Shaping a minibinder for the F subunit of a vacuolar-type ATPase

A phenylalanine on one of the target's strands offers its aromatic ring to the binder, in a site rich in leucine, alanine and valine. The target is the F subunit of a vacuolar H+-transporting two-sector ATPase from Gammaproteobacteria, and the binder is a helical minibinder of 92 residues. Every structure and every effect on binding described here comes from computation, not from experiment.

Target sequence: MSIPHYIGDADTAAALRLAGVQVYVPGEDEDAEALFQQRLAETDFLLLGTAFARRLPPQTLKAALQAGQPLVAVIPDVLGREDFIGESVRLRRELGWGSTT

Starting binder sequence: MERFSPEEKETLRRIYFIVLESLLELVYRMKNSGNAAQLVYLVEQILELSRRLRDPAKKYGGDDGDDEFDYLLERIEEAAEEIFRKAAEAAA

In silico complex, binder last:
Amino acid sequence: MSIPHYIGDADTAAALRLAGVQVYVPGEDEDAEALFQQRLAETDFLLLGTAFARRLPPQTLKAALQAGQPLVAVIPDVLGREDFIGESVRLRRELGWGSTT
Amino acid sequence: MERFSPEEKETLRRIYFIVLESLLELVYRMKNSGNAAQLVYLVEQILELSRRLRDPAKKYGGDDGDDEFDYLLERIEEAAEEIFRKAAEAAA
Repeated sequence: MSIPHYIGDADTAAALRLAGVQVYVPGEDEDAEALFQQRLAETDFLLLGTAFARRLPPQTLKAALQAGQPLVAVIPDVLGREDFIGESVRLRRELGWGSTT
Repeated sequence: MERFSPEEKETLRRIYFIVLESLLELVYRMKNSGNAAQLVYLVEQILELSRRLRDPAKKYGGDDGDDEFDYLLERIEEAAEEIFRKAAEAAA
């Protein structure tokens, strides 16, 4: 049993910190893959902001999402745009990820 | 101490809603994967986080918005319970 960790934007990090999540807001010059692997080794549940996830090598992210242990989830960024909310709705209702629809 | 503007509170509400939706999608994928018995510990982690989000979401979300968070949480709890039942059946 461990505390969930989050790596991503400052607004999401602030919200999740209020819920007891351990949060990290990386700088642009931080080694994203090193930070990812470091946090992954210290929790059973790691949340990633979408912008941070895009900084990872695609195969690294894919393998982590498929492994399921530790659990990795990508959280849509809320910053700036109603467009992003619309994309989240599309993913949940119309297309389905890994879809049989 | 935690004096958020109405705009900041709305941003917090959106973030908690997005996170809960993401957690619900994750649990549904696990439920539909056919590996339920192997996922009990991970589902417990998701459920615990989802429940942790409720307190700040209600504190900062305003009276009118609380039902939507509770709806999502109930869906997560329902899916988790189904996974727990399947795991218990597989162990029997």

At the outset, the binder's first helix lies against target residues including Ala15, Leu18, Pro76 and Val78, while its second covers the target's Phe45 and Leu71. Each step changes the template, meaning the best binder so far.

Binder Thr11, in the first helix, has no lasting contact with the target. Is p.Thr11Lys an upgrade?

Result: No, more of a predicted sidegrade, so the template stays. The lysine forms a salt bridge with target Asp11, but the cost of drawing both charges away from water may cancel the benefit.

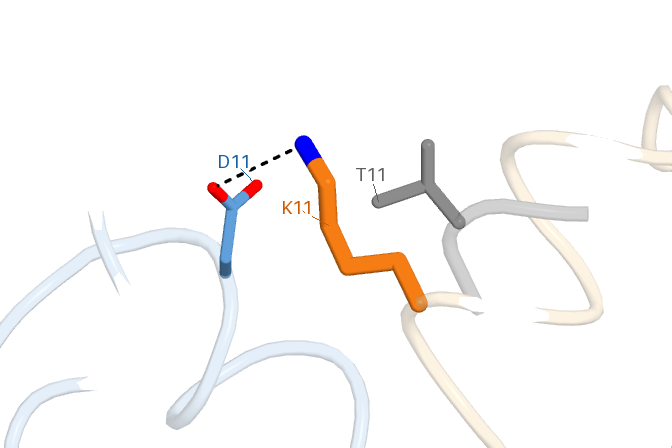
The p.Thr11Lys change, with the old side chain in gray, the new one in orange and target Asp11 in blue. Only one of the repeated predictions is pictured each time, with dashes for its possible hydrogen bonds; the text follows the consensus of the predictions, so the two can differ.

Beside Thr11, binder Leu12 rests against target Ala15 and Leu18, while Gln45 in the second helix meets target Phe45. True or false: combining p.Thr11Lys, p.Leu12Ile and p.Gln45Leu changes binding very little?

Result: False; predicted binding improves, and all three enter the template. Lys11 pairs with target Asp11, Ile12 keeps target Ala15, and Leu45 lies against target Asp44 and Phe45. Leucine plausibly suits the aromatic ring better than a polar amide does, though its contribution is not isolated.

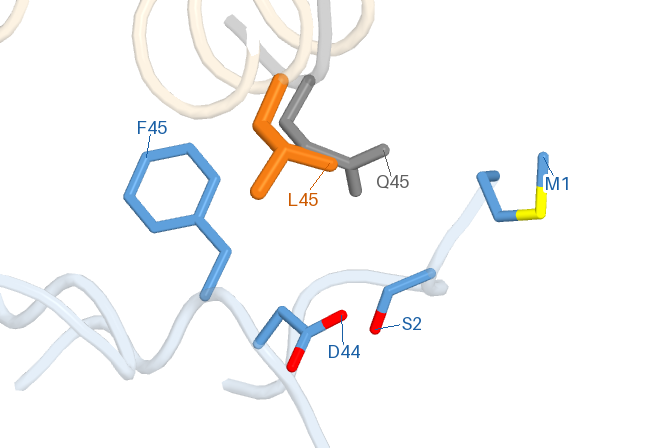
The p.Gln45Leu change beside target Met1, Ser2, Asp44 and Phe45.

Binder Arg52, in the second helix, only grazes target Ala19 and Gly20. Might you tell me whether p.Arg52Met makes a weaker binder?

Result: Not weaker, just equivalent in the prediction, and the template stands. Methionine settles against target Pro4 and Gly20 as the binder shifts position, with no clear net benefit.

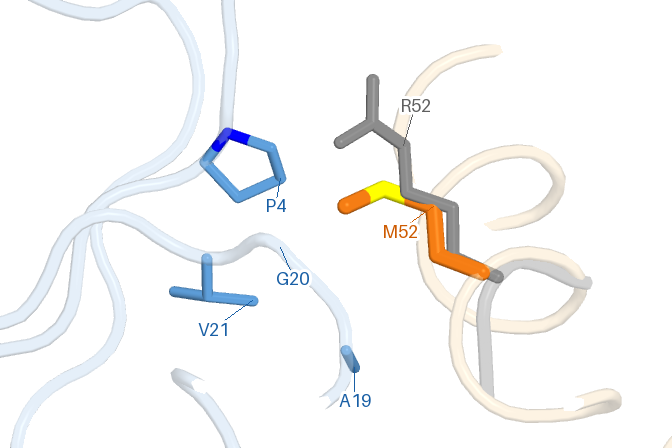
The p.Arg52Met change near target Pro4, Ala19 and Gly20, with the old binder laid onto the new pose.

Binder Leu42, in the second helix, leans on target Gln69 and Leu71. Is p.Leu42Asn an upgrade?

Result: Yes, a predicted upgrade, and it joins the template. Asparagine keeps the contact with target Leu71 and adds a hydrogen bond to the backbone of target Gly68. Its amide probably satisfies a polar group in this loop that leucine cannot.

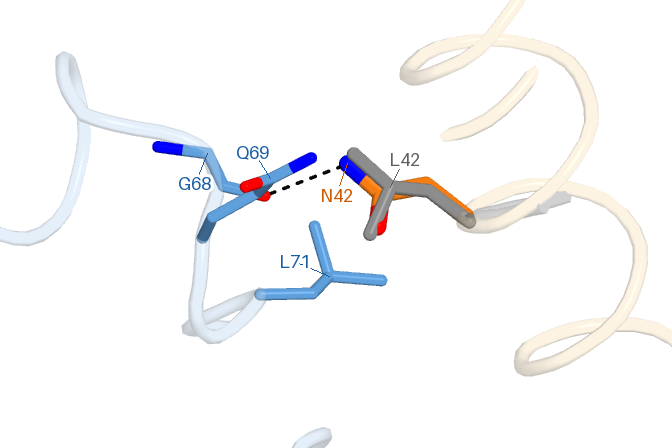
The p.Leu42Asn change beside target Gly68, Gln69 and Leu71.

Binder Ile18, in the first helix, sits against target Pro76 and Phe84. True or false: p.Ile18Thr changes binding very little?

Result: True, as modelled, so isoleucine stays. Threonine contacts target Pro76 and Val78, and its similarly branched shape may let it stand in for the larger residue.

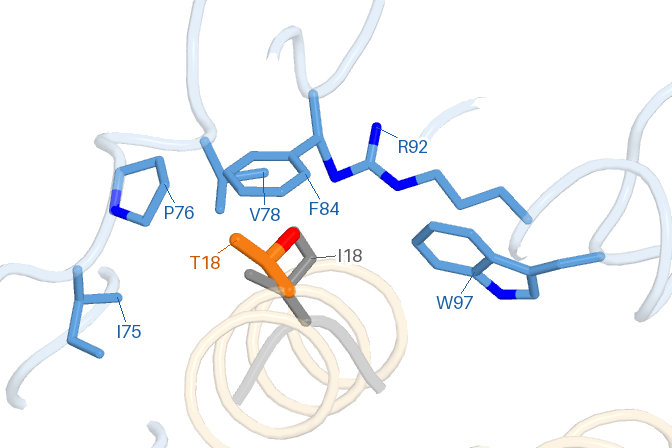
The p.Ile18Thr change among target residues including Pro76, Val78 and Phe84.

Binder Pro56, within the second helix, touches target Leu18 and Ala19. Could you tell me whether p.Pro56Ala weakens the binder?

Result: Not weaker; predicted to be stronger, in fact, and the change is carried forward. Alanine keeps only target Ala19, while binder Val19 gains target Ile75 and binder Leu49 loses target Leu47. These contacts hardly explain the gain; removing a proline may let the helix form more regularly.

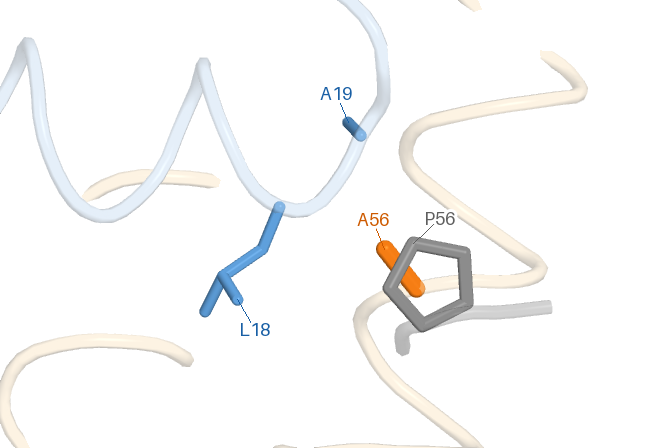
The p.Pro56Ala change beside target Leu18 and Ala19.

In this new template, binder Ile18 lies against target Pro76 and Val78. Is p.Ile18Thr an upgrade here?

Result: No, again a computed sidegrade, and it is not kept. Threonine reaches the same partners, suggesting that this target loop does not need the full bulk of isoleucine.

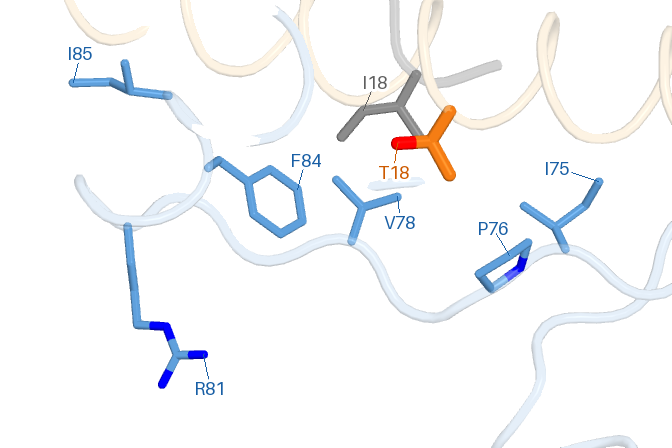
The p.Ile18Thr change among target residues including Ile75, Pro76 and Val78.

Binder Glu44, in the second helix, just brushes target Met1. True or false: p.Glu44Ala makes little difference to binding?

Result: True in the prediction, and the template is unchanged. Alanine is equally marginal, so the position probably contributes little. Binder Gln38 and Tyr41 also ease away from target Gln69 and Met1, respectively, at no evident cost.

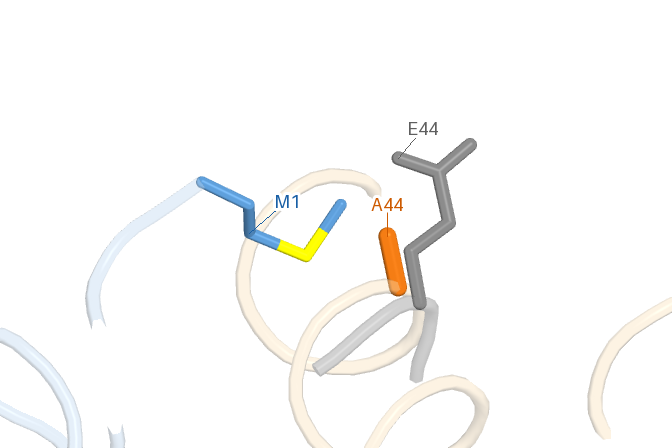
The p.Glu44Ala change beside target Met1.

Binder Arg52 still skims target Ala19 and Gly20. With Asn42 and Ala56 now in the template, does p.Arg52Met make a weaker binder?

Result: Not weaker, just equivalent as computed, so arginine remains. Methionine meets target Gly20, while binder Tyr16 picks up target Ala19 and binder Leu49 regains target Leu47. Extra contact need not mean a better design.

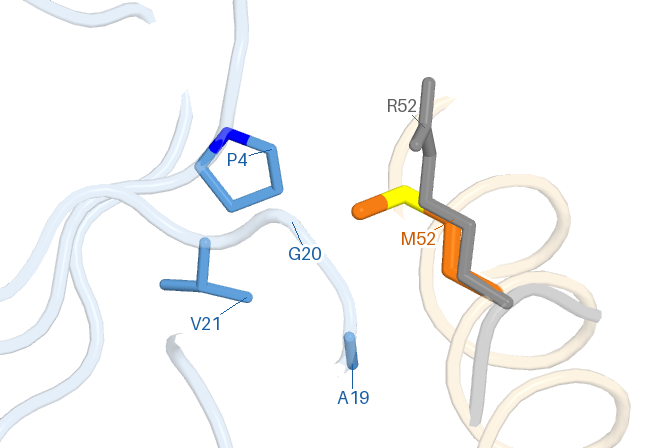
The p.Arg52Met change near target Pro4, Ala19, Gly20 and Val21.

Binder Gln38, in the second helix, lies along target Gln69 and hydrogen-bonds to it. Is p.Gln38Asn an upgrade?

Result: No, the prediction is a sidegrade, and glutamine stays. The shorter amide gives up the close packing but preserves the hydrogen bond, which may be enough here.

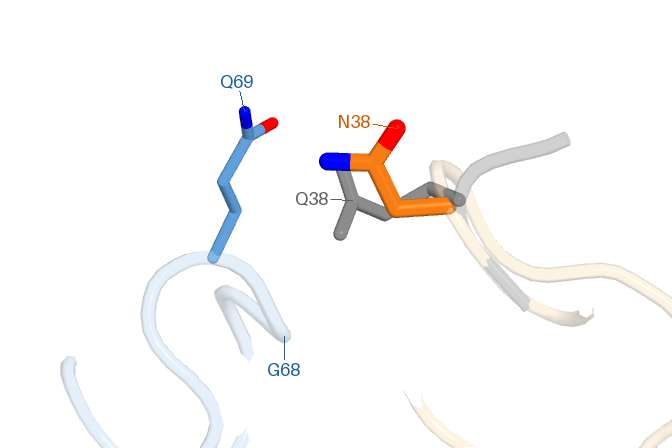
The p.Gln38Asn change beside target Gly68 and Gln69.

Binder Glu21, in the first helix, hydrogen-bonds to target Ser88. True or false: p.Glu21Asp leaves binding much as it is?

Result: True, by computation, and the template holds. Aspartate keeps the charge but loses the bond, scarcely reaching target Ser88. That bond seems to add little, perhaps because water can replace it.

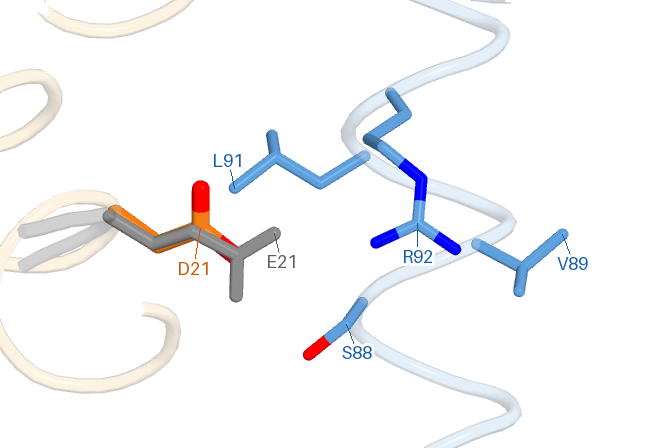
The p.Glu21Asp change near target Ser88, Val89, Leu91 and Arg92.

Binder Glu21 therefore retains its bond to target Ser88. Might p.Glu21Ser make this a weaker binder?

Result: Not weaker, just level in predicted binding, and it is not adopted. The binder shifts, and serine makes only glancing contact with target Leu91. Neither length nor negative charge appears essential here.

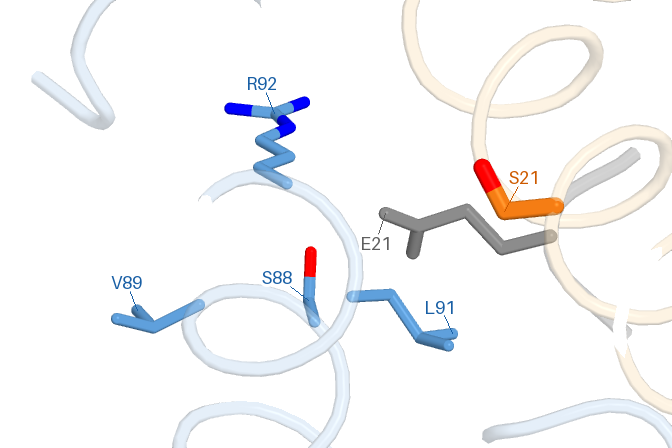
The p.Glu21Ser change near target Ser88, Val89, Leu91 and Arg92.

In the second helix, binder Tyr41 touches target Met1 and hydrogen-bonds to target Asp44, while binder Asn42 bonds to the target's Gly68 backbone. Binder Leu72, in the third helix, meets target Arg92. Is the combination of p.Tyr41Arg, p.Asn42Thr and p.Leu72Tyr an upgrade?

Result: No, a predicted downgrade, and none is kept. Arg41 forms a salt bridge with target Asp44, Thr42 keeps target Leu71 but loses the backbone bond, and Tyr72 finds no stable partner on the target. Binder Gln38 also lets go of target Gln69. A looser hold on that loop is a plausible cause, but no single change can be blamed.

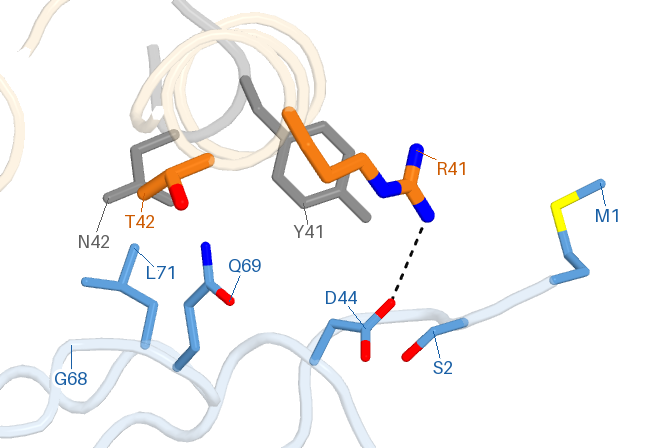
The p.Tyr41Arg and p.Asn42Thr changes near target Met1, Asp44, Gly68, Gln69 and Leu71.

In the first helix, binder Phe17 touches target Val89, and binder Val27 has no consistent target contact. Binder Tyr41 still meets target Met1 and Asp44. True or false: p.Phe17Arg, p.Val27Ile and p.Tyr41His together change binding very little?

Result: True, as predicted, and the template stays. Arg17 and Ile27 make no lasting target contact, and His41 only grazes target Asp44. The binder shifts, bringing its Leu49 against target Leu47. The original aromatic contacts may be dispensable, or the shift may compensate for them.

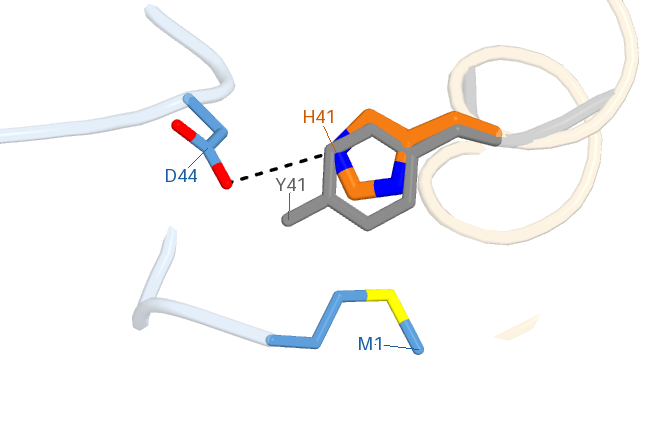
The p.Tyr41His change beside target Met1 and Asp44, with the old binder laid onto the new pose.

Binder Ile12 and Leu23, in the first helix, lightly brush target Leu18 and Phe45, respectively, and binder Gln38 bonds to target Gln69. Would p.Ile12Met, p.Leu23Tyr and p.Gln38Thr together make a weaker binder?

Result: Yes, a far weaker binder in the prediction, and the set is dropped. Met12 and Thr38 make only faint contacts, and the bond to target Gln69 disappears. Tyr23 presses against target Phe45, while binder Leu26 loses target Leu71. A bulky ring with a hydroxyl may disrupt this hydrophobic patch, although the changes are not tested separately.

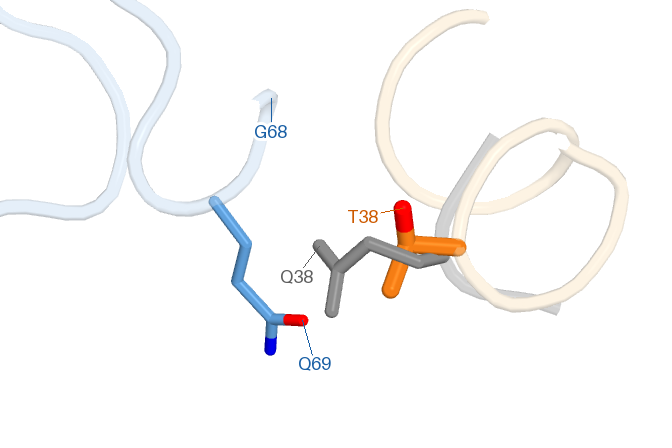
The p.Gln38Thr change beside target Gly68 and Gln69.

Binder Ile18 contacts target Pro76 and Val78, binder Tyr41 contacts target Met1 and Asp44, and binder Leu49, in the second helix, contacts target Pro4 and Phe45. Do p.Ile18Glu, p.Tyr41Met and p.Leu49Phe add up to an upgrade?

Result: No, a computed downgrade, so the template stands. Glu18 moves to target Arg81, Met41 scarcely reaches target Gln69, and Phe49 adds target Val21 and Leu47. The pose shifts, and binder Gln38 trades its bond with target Gln69 for one with the target's Ala67 backbone. A charge beside a nonpolar loop, or crowding by the larger ring, could be responsible.

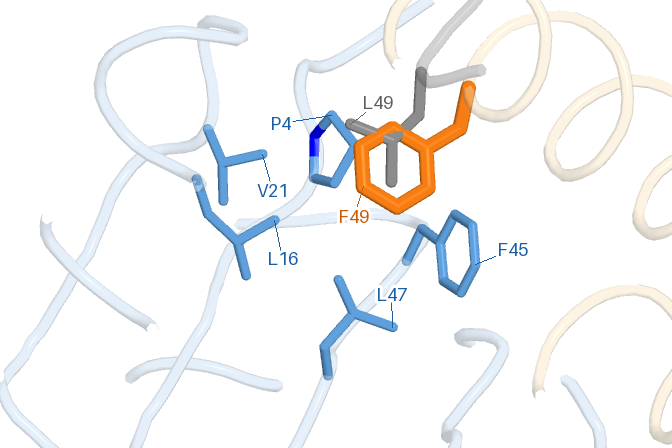
The p.Leu49Phe change among target Pro4, Leu16, Val21, Phe45 and Leu47.

Binder Ser22, in the first helix, skims target Val74, Ile75 and Pro76. In the second, binder Glu48 touches target Met1, and binder Lys58 has no regular target partner. True or false: p.Ser22Thr, p.Glu48Ser and p.Lys58Arg together hardly alter binding?

Result: True, as modelled, and none is carried forward. Thr22 fits more closely against target Ile75 and Pro76, Ser48 nearly loses target Met1, and Arg58 remains uninvolved. A small gain and a small loss may cancel.

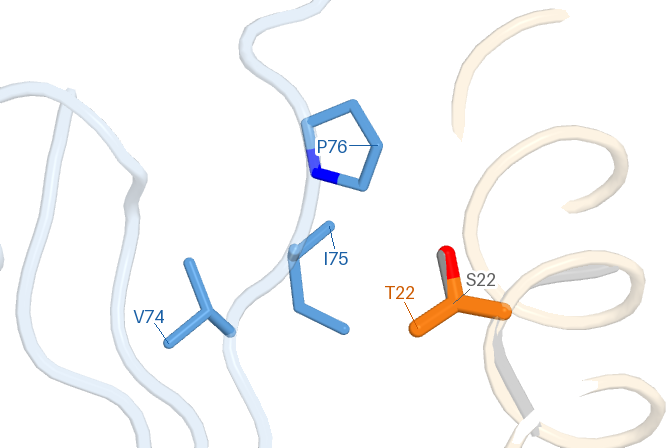
The p.Ser22Thr change beside target Val74, Ile75 and Pro76, with the old binder laid onto the new pose.

Binder Tyr16, in the first helix, rests on target Ala15 and hydrogen-bonds to its backbone. Might you tell me whether p.Tyr16Lys weakens the binder?

Result: Yes, it is predicted to be a weaker binder, so tyrosine stays. Lysine touches target Ala15 and Leu18 but makes no backbone bond, and closer contacts from binder Ile12 and Arg52 do not make up the difference. The loss probably reflects the missing bond, the missing ring, or a charge placed against a nonpolar surface.

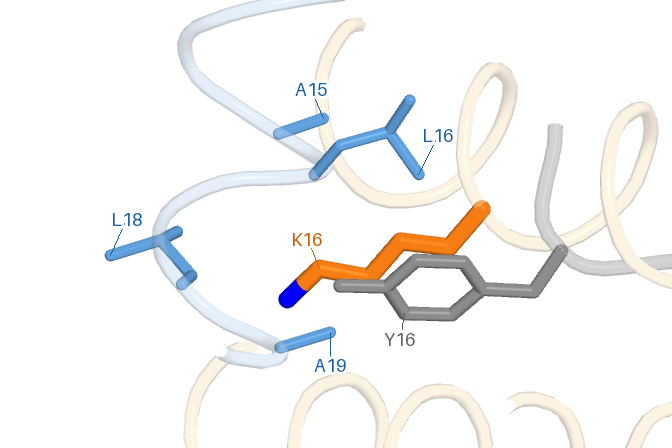
The p.Tyr16Lys change beside target Ala15, Leu16, Leu18 and Ala19.

Binder Arg52 remains in slight contact with target Ala19 and Gly20. Is p.Arg52Asn an upgrade?

Result: No, more of a sidegrade in the prediction, and it is not kept. Asparagine just reaches target Ala19. With arginine, methionine and asparagine faring alike, this looks like a tolerant position at the rim.

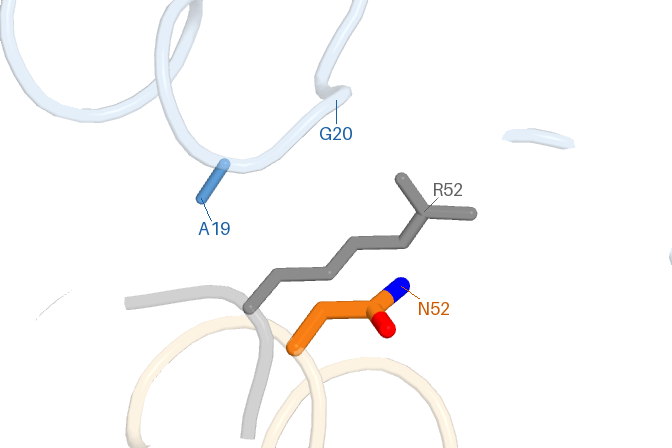
The p.Arg52Asn change beside target Ala19 and Gly20.

The best design overall carries p.Thr11Lys, p.Leu12Ile, p.Leu42Asn, p.Gln45Leu and p.Pro56Ala. It is predicted to bind far better than the starting binder, and its interface is modelled with confidence.

Final binder sequence: MERFSPEEKEKIRRIYFIVLESLLELVYRMKNSGNAAQLVYNVELILELSRRLRDAAKKYGGDDGDDEFDYLLERIEEAAEEIFRKAAEAAA

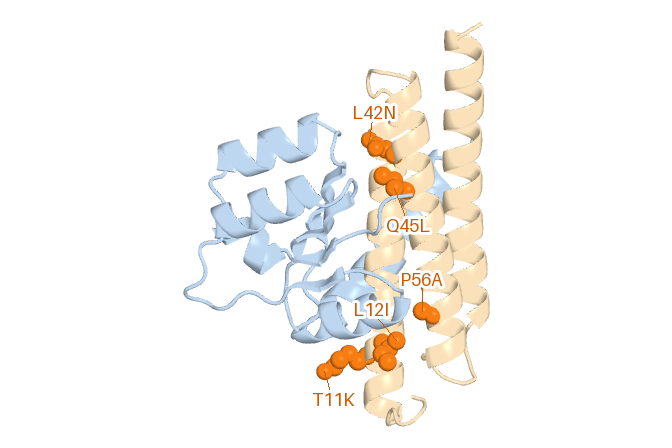
The whole final complex, with the target in pale blue, the binder in pale orange and side chains that differ from the start as orange spheres.

What does this target want from a binder? The predictions favor a hydrophobic center made of medium-sized aliphatic side chains. Binder Leu45, Ile46 and Leu49 cover target Phe45, and binder Leu26 and Ile46 meet target Leu71. Along the first helix, binder Ile15 lies on target Thr12 and Ala15, while binder Ile18 and Val19 cover target Ile75, Pro76 and Val78 between them. Threonine serves about as well at binder position 18.

Around that center, the predictions favor side chains that hydrogen-bond to the target's backbone: tyrosine at binder position 16 for target Ala15, and asparagine at 42 for target Gly68. They also prefer alanine to proline at 56, within the second helix. Polar links to target side chains seem to count for less, since neither gaining the salt bridge at binder position 11 nor losing the hydrogen bond at 21 matters much alone. Binder positions 44 and 52 tolerate the replacements tried.

The clearest thing to avoid is replacing binder Tyr16 with lysine. The predictions also caution against larger aromatic residues at binder positions 23 and 49, a negative charge at 18, and threonine in place of the amides at 38 and 42, though each of these warnings comes from changes made in combination.